# Substitutions in a minibinder against an ASCH/PUA domain protein

A phenylalanine on a β-strand marks this binding site, with helices and loops contributing the surface around it. The target is an ASCH/PUA domain-containing protein from Hyphomicrobiales, and the binder is a 91-residue minibinder that meets it mainly through its own strands. All structures here are computed, and every statement about binding is a prediction drawn from them, not a measurement.

Target sequence: MLNEVVDVDLPVGESANPVGDHSNARGPLEHKVKSWPQFFEANASGAKTFDLRRSTDRDYRVGDYLRMQEFEPKTARYTGRELLVRITYVTSAEFPCALSDNGLNPEFCILGFHLVPTSGT

Starting design: QKFTREDLNDPEILKKLAKRVLRQLKEMDKRGEVSVFSFEEDGLKEIDVRFKNGSFISFVIHKKELLIVVQNPSGDIVAIIVIPDFSLNDQ

A model of the two together, with the target as the first chain:
Amino acid sequence: MLNEVVDVDLPVGESANPVGDHSNARGPLEHKVKSWPQFFEANASGAKTFDLRRSTDRDYRVGDYLRMQEFEPKTARYTGRELLVRITYVTSAEFPCALSDNGLNPEFCILGFHLVPTSGT
Amino acid sequence: QKFTREDLNDPEILKKLAKRVLRQLKEMDKRGEVSVFSFEEDGLKEIDVRFKNGSFISFVIHKKELLIVVQNPSGDIVAIIVIPDFSLNDQ
């Protein structure tokens, strides 16, 4: 139920958040995203704790969750594996080492995150 | 060929160095010295490199822009580098 508020099925160009809800009322949201198998495995193993995502249709914030749903593009099918991470970093104005005057393409953001332990019980 | 500090301010030299580094990393992958995997779709290409010490580097090419993200062994992003007007096939 809460996952459907930020589901990728929301209409393009419309905010997933209620109008005017930029106050303290916005709690953490969960973003469902497709993840290709090799990238999914790199995140699931903890080898890669960041991901590049389009920022034009999503409002990613630190403290939000990213639910990665493994998706095989060759078969156009979800594999059934999922991974939950908590966003700890979203690219903004600060980077440790930027060699270019242009900065990051505003169409994208880099999400840093930590794995959320799943309850396997 | 090595680069100098002044070369770091030249985008054409940076492009050549990035292509050289990517070529070397792919050769190291063939020798088992690093792990390289890549995927390409919708005009976006990502080349991920996992080092044995736990470092990780992503090279992302989209709309002729190369993004390099460097992660140290502790999982911290320690560098983000943007190189404009980049193409692997641009000779």

Each trial makes a substitution in the current lead, the best design so far, and is compared with it.

## Trial 1: Q71->E

Binder Q71, on strand 4, hydrogen-bonds to the backbone of target A47 and T49 and to the T49 side chain, and rests against F50. With glutamate here, the design is a far poorer predicted binder, and the starting design remains the current lead. The model cannot place this variant reliably, so its contacts are unknown. Glutamate lacks the amide's hydrogen-bond donor, and it probably brings a poorly compensated charge close to the target backbone.

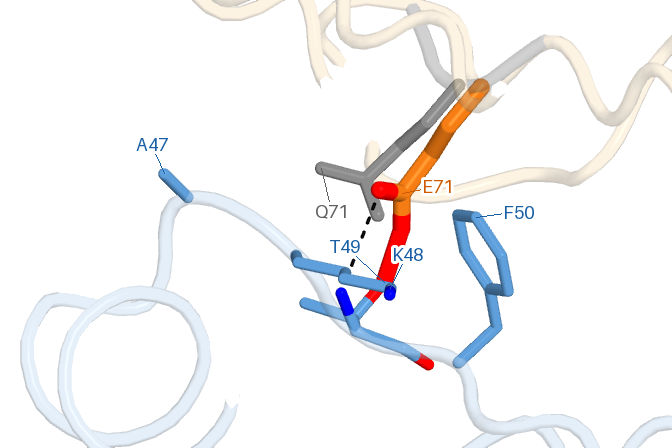
Q71->E beside target A47, K48, T49 and F50, with the old side chain gray, the new one orange and target residues blue. In every panel, a dashed line is a polar contact in that particular model; some don't hold up in repeat predictions, and the text doesn't count them.

## Trial 2: F39->Q

On strand 1, binder F39 lies against target W36, F39 and P73. The predicted effect of glutamine is large and positive, and the variant becomes the current lead. Q39 still touches target W36 and F39, and exchanges P73 for M1. A slimmer, flexible side chain may fit beside these rings more easily, although the contacts do not explain the size of the gain.

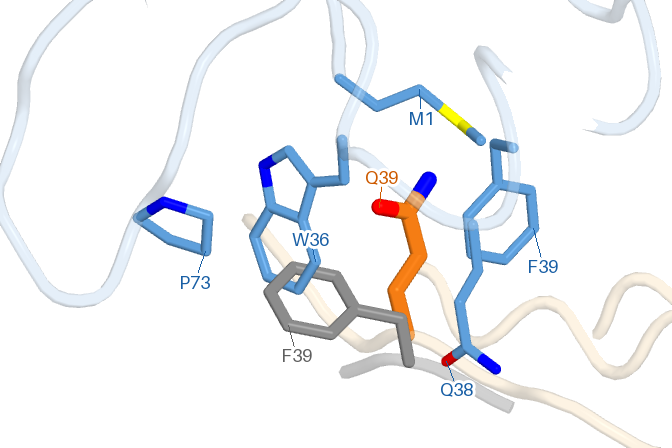
F39->Q with target M1, W36, Q38, F39 and P73.

## Trial 3: V69->A

In the current lead, binder V69 on strand 4 contacts target F50 and I110. Shortening it to alanine makes the design less likely to bind, by the model, so valine stays. A69 reaches F50 but not I110, and binder F56 also loses F50. New contacts elsewhere, including a hydrogen bond from binder Q39 to the target W36 backbone, apparently cannot offset the thinner hydrophobic packing.

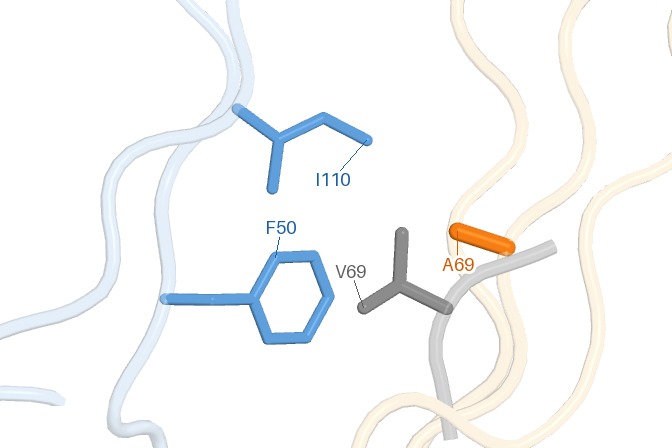
V69->A with target F50 and I110.

## Trial 4: V60->F

Binder V60, on strand 3, only grazes target L52. The phenylalanine variant is expected to be a stronger binder and is carried forward. F60 lies against both target F50 and L52, while binder L44 gains contact with L52 and the binder D42 backbone hydrogen-bonds to target R54. The ring probably fills hydrophobic space that valine is too short to reach.

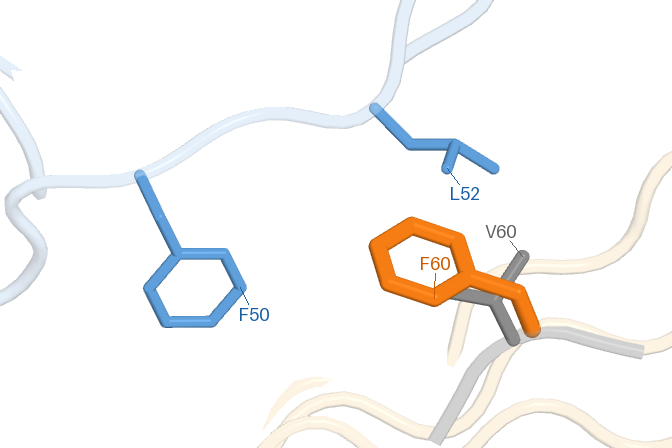
V60->F beside target F50 and L52.

## Trial 5: D48->N

Binder D48, on strand 2, touches target F39 and forms a salt bridge with target K48. Asparagine gives a poorer predicted binder and is not kept. N48 retains the F39 contact without the salt bridge. One possible reading is that a polar group of this size is costly to hold here unless a charge pair compensates for it.

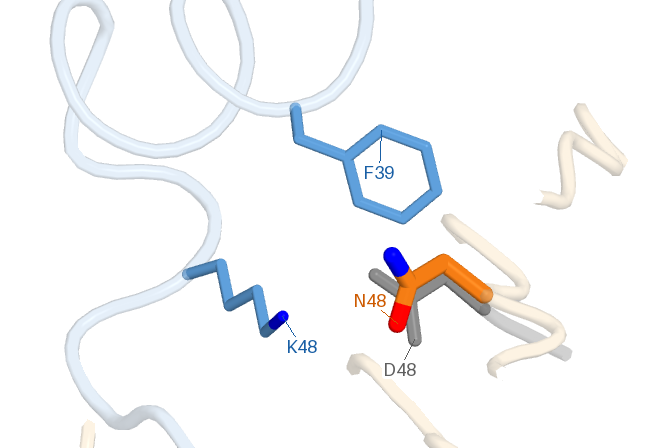
D48->N with target F39 and K48.

## Trial 6: F56->S

The ring of binder F56, on strand 3, spans target A42, A47, K48 and F50. With serine, the design is far less likely to bind, by the model, and the current lead stands. S56 makes no lasting contact with the target. Binder D48 also loses its salt bridge, and binder Q71 its hydrogen bonds to the target backbone, which suggests that the ring helps keep neighboring polar groups aligned.

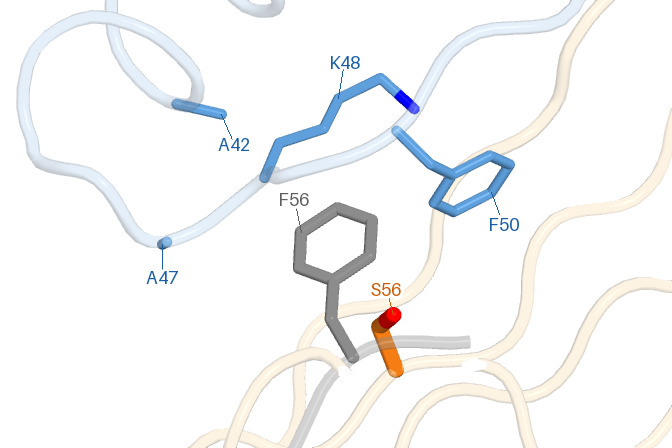
F56->S with target A42, A47, K48 and F50.

## Trial 7: Q71->L

Leucine replaces binder Q71, whose side chain hydrogen-bonds to target A47 and T49 and touches F50. The predicted effect is negative, so glutamine is retained. L71 contacts target K48 and F50 but cannot make those hydrogen bonds, and binder F56 loses F50. Nonpolar contact seems only a partial replacement for the amide, though it is better tolerated than glutamate's charge.

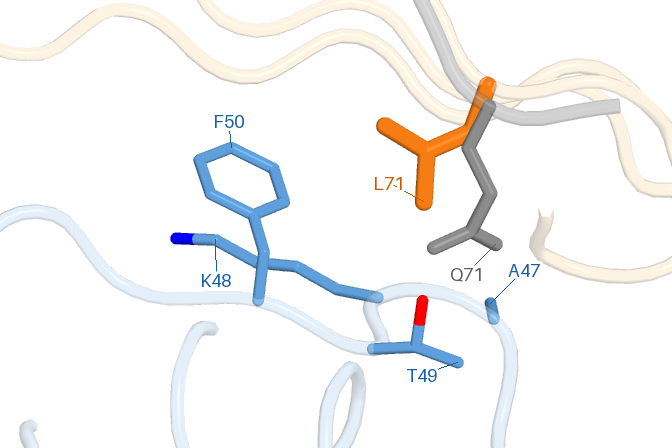
Q71->L beside target A47, K48, T49 and F50.

## Trial 8: E41->F

Binder E41, on strand 1, lies against target L2 and W36. A design with phenylalanine here is expected to be a weaker binder and is set aside. F41 touches only W36, and nearby, binder D42 loses its hydrogen bond to target R54 while binder L44 loses target F108. The ring finds no new partner and may displace this stretch of the binder.

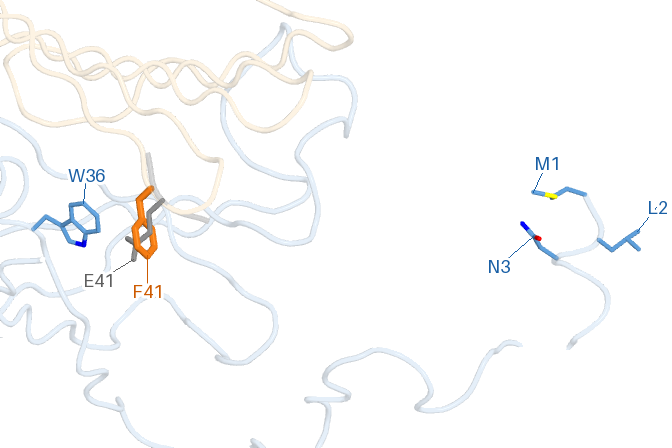
E41->F with target M1, L2, N3 and W36.

## Trial 9: D48->G

Glycine removes the side chain of binder D48, which touches target F39 and pairs with target K48. The result is a better predicted binder and the new current lead. G48 hardly reaches F39, and binder F56 loses target A42 and A47. On strand 1, however, binder Q39 hydrogen-bonds to the target W36 backbone, binder E40 touches W36, and binder E41 forms a salt bridge with target R53.

Removing the side chain may let the sheet settle differently against the target. Asparagine, by contrast, gives up the same salt bridge without freeing any room.

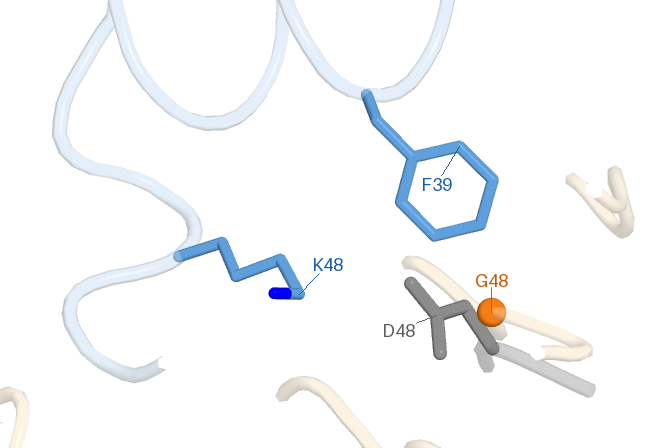
D48->G beside target F39 and K48.

## Trial 10: L44->I

Binder L44, on strand 2, contacts target L52 and F108. Isoleucine leaves predicted binding about the same and is not adopted. I44 keeps only F108. Binder H62 loses its hydrogen bond to target R54, while binder D42 gains a salt bridge with R54 but approaches the like charge of target D57. These gains and losses may cancel.

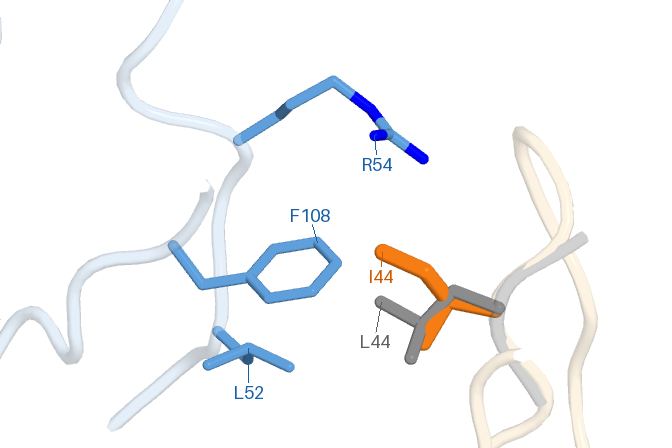
L44->I with target L52, R54 and F108.

## Trial 11: L67->Q

On strand 4, binder L67 rests against target L52 and L104. The glutamine variant is about as likely to bind, by the model, and the current lead is unchanged. Q67 touches only L52, while binder E65 gains a hydrogen bond to target N105. That polar contact may make up for the lost hydrophobic one.

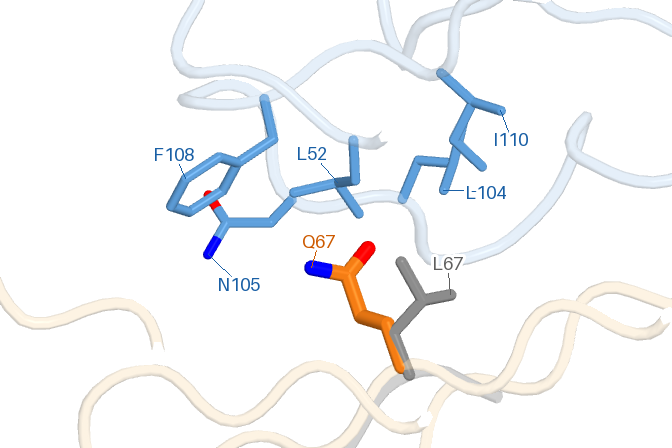
L67->Q with target L52, L104, N105, F108 and I110.

## Trial 12: S58->T

Binder S58 sits between F56 and F60 on strand 3, facing target F50. Threonine adds a methyl group. The predicted effect is strongly negative, and serine stays. T58 still touches F50, but binder E40 loses target W36, binder H62 its hydrogen bond to target R54, and binder L67 target L104. Such scattered losses suggest that the branched side chain crowds F50 and shifts the whole binder.

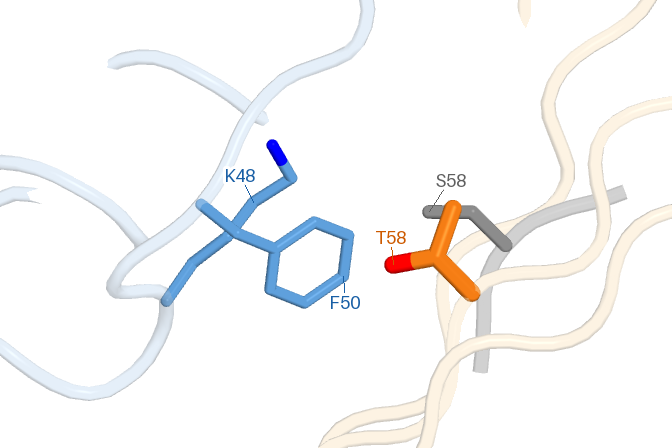
S58->T beside target K48 and F50.

## Trial 13: R50->Q

Binder R50, on strand 2, hydrogen-bonds to target S45 and touches A47. With glutamine the predicted effect is neutral, and arginine remains in the current lead. Q50 keeps A47 but not the hydrogen bond, and binder L44 loses target F108. The bond to S45 probably contributes little, as is common where water can take a partner's place.

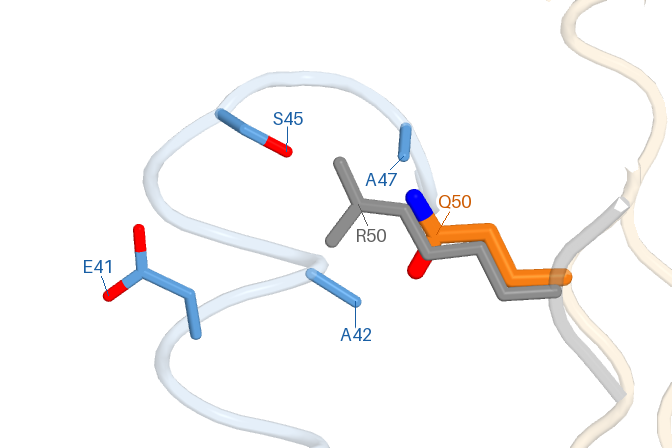
R50->Q with target E41, A42, S45 and A47.

## Trial 14: F56->L

Binder F56 now contacts target K48 and F50, and leucine keeps the position hydrophobic. This variant is expected to be a much weaker binder and is not carried forward. L56 reaches only K48. Binder Q71 loses its bond to the target A47 backbone, and binder E40 and I80 lose target W36 and I110, respectively. Together with the serine result, this suggests that the ring's size and flat shape matter beyond its hydrophobicity.

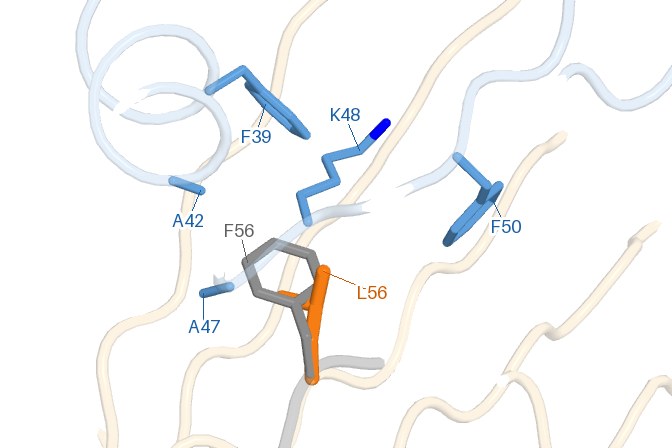
F56->L with target F39, A42, A47, K48 and F50.

## Trial 15: V82->H

Binder V82, on strand 5, touches target N102 and hydrogen-bonds to it through its own backbone. Histidine gives neither a better nor a poorer predicted binder, so valine stays. H82 hydrogen-bonds to the backbone of target N102 and G103, and binder I80 gains target S100, while binder H62 loses its bond to target R54. The target loop seems to accommodate either arrangement.

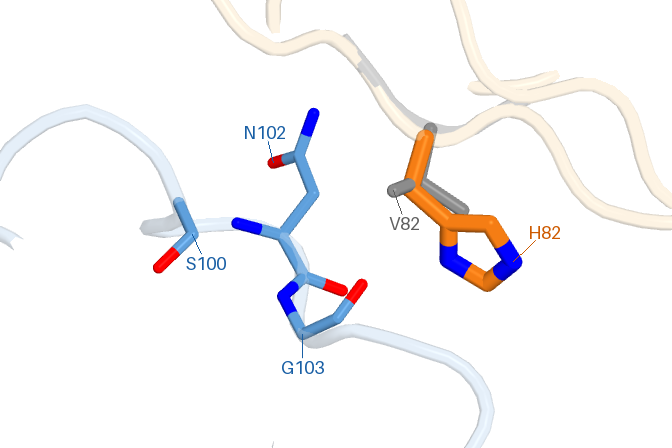
V82->H beside target S100, N102 and G103.

## Trial 16: H62->Y

On strand 3, binder H62 hydrogen-bonds to target R54 and lies against F108. The tyrosine variant is expected to bind about as strongly, and the current lead holds. Y62 keeps the F108 contact and hydrogen-bonds to target E107 instead. Either ring with a polar group appears able to serve here.

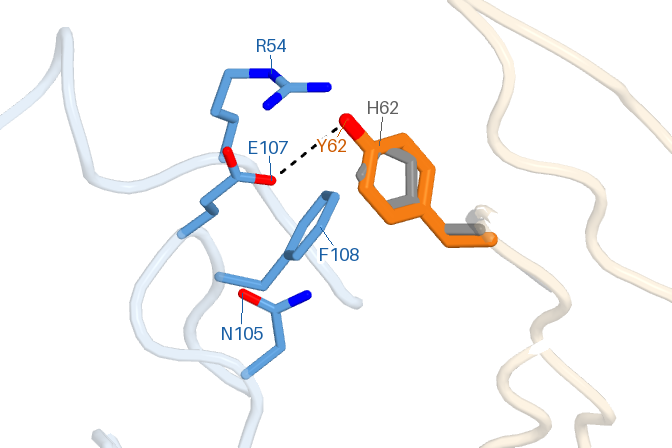
H62->Y with target R54, N105, E107 and F108.

## Final design: F39->Q + D48->G + V60->F

The best design overall is the variant from trial 9. It is a far better predicted binder than the starting design, and its interface is modeled with confidence.

Final sequence: QKFTREDLNDPEILKKLAKRVLRQLKEMDKRGEVSVFSQEEDGLKEIGVRFKNGSFISFFIHKKELLIVVQNPSGDIVAIIVIPDFSLNDQ

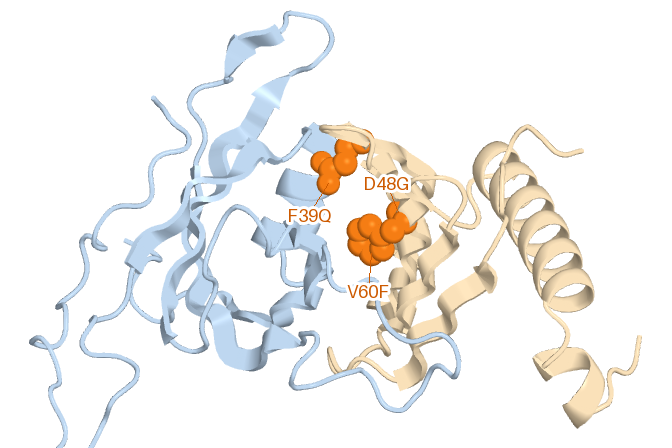
The final complex, with the target pale blue, the binder pale orange and side chains that differ from the start as orange spheres.

## What this target wants from a binder

The predictions favor a sheet fitted closely around target F50 and L52. On binder strand 3, this means aromatic rings at 56 and 60 with a small serine at 58 between them. On strand 4, it means valine over alanine at 69, and a neutral amide at 71 to hydrogen-bond with target A47 and T49.

Toward target W36 and F39, the predictions prefer glutamine at binder position 39 and glutamate at 41 over phenylalanine at either. At binder position 48, glycine ranks above aspartate and its salt bridge, while asparagine ranks below it. Binder positions 44, 50, 62, 67 and 82 each tolerate the one alternative tried.

The changes most to avoid, by the model, are those closest to target F50: removing the binder's ring at 56, adding a branch at 58, or placing a negative charge at 71.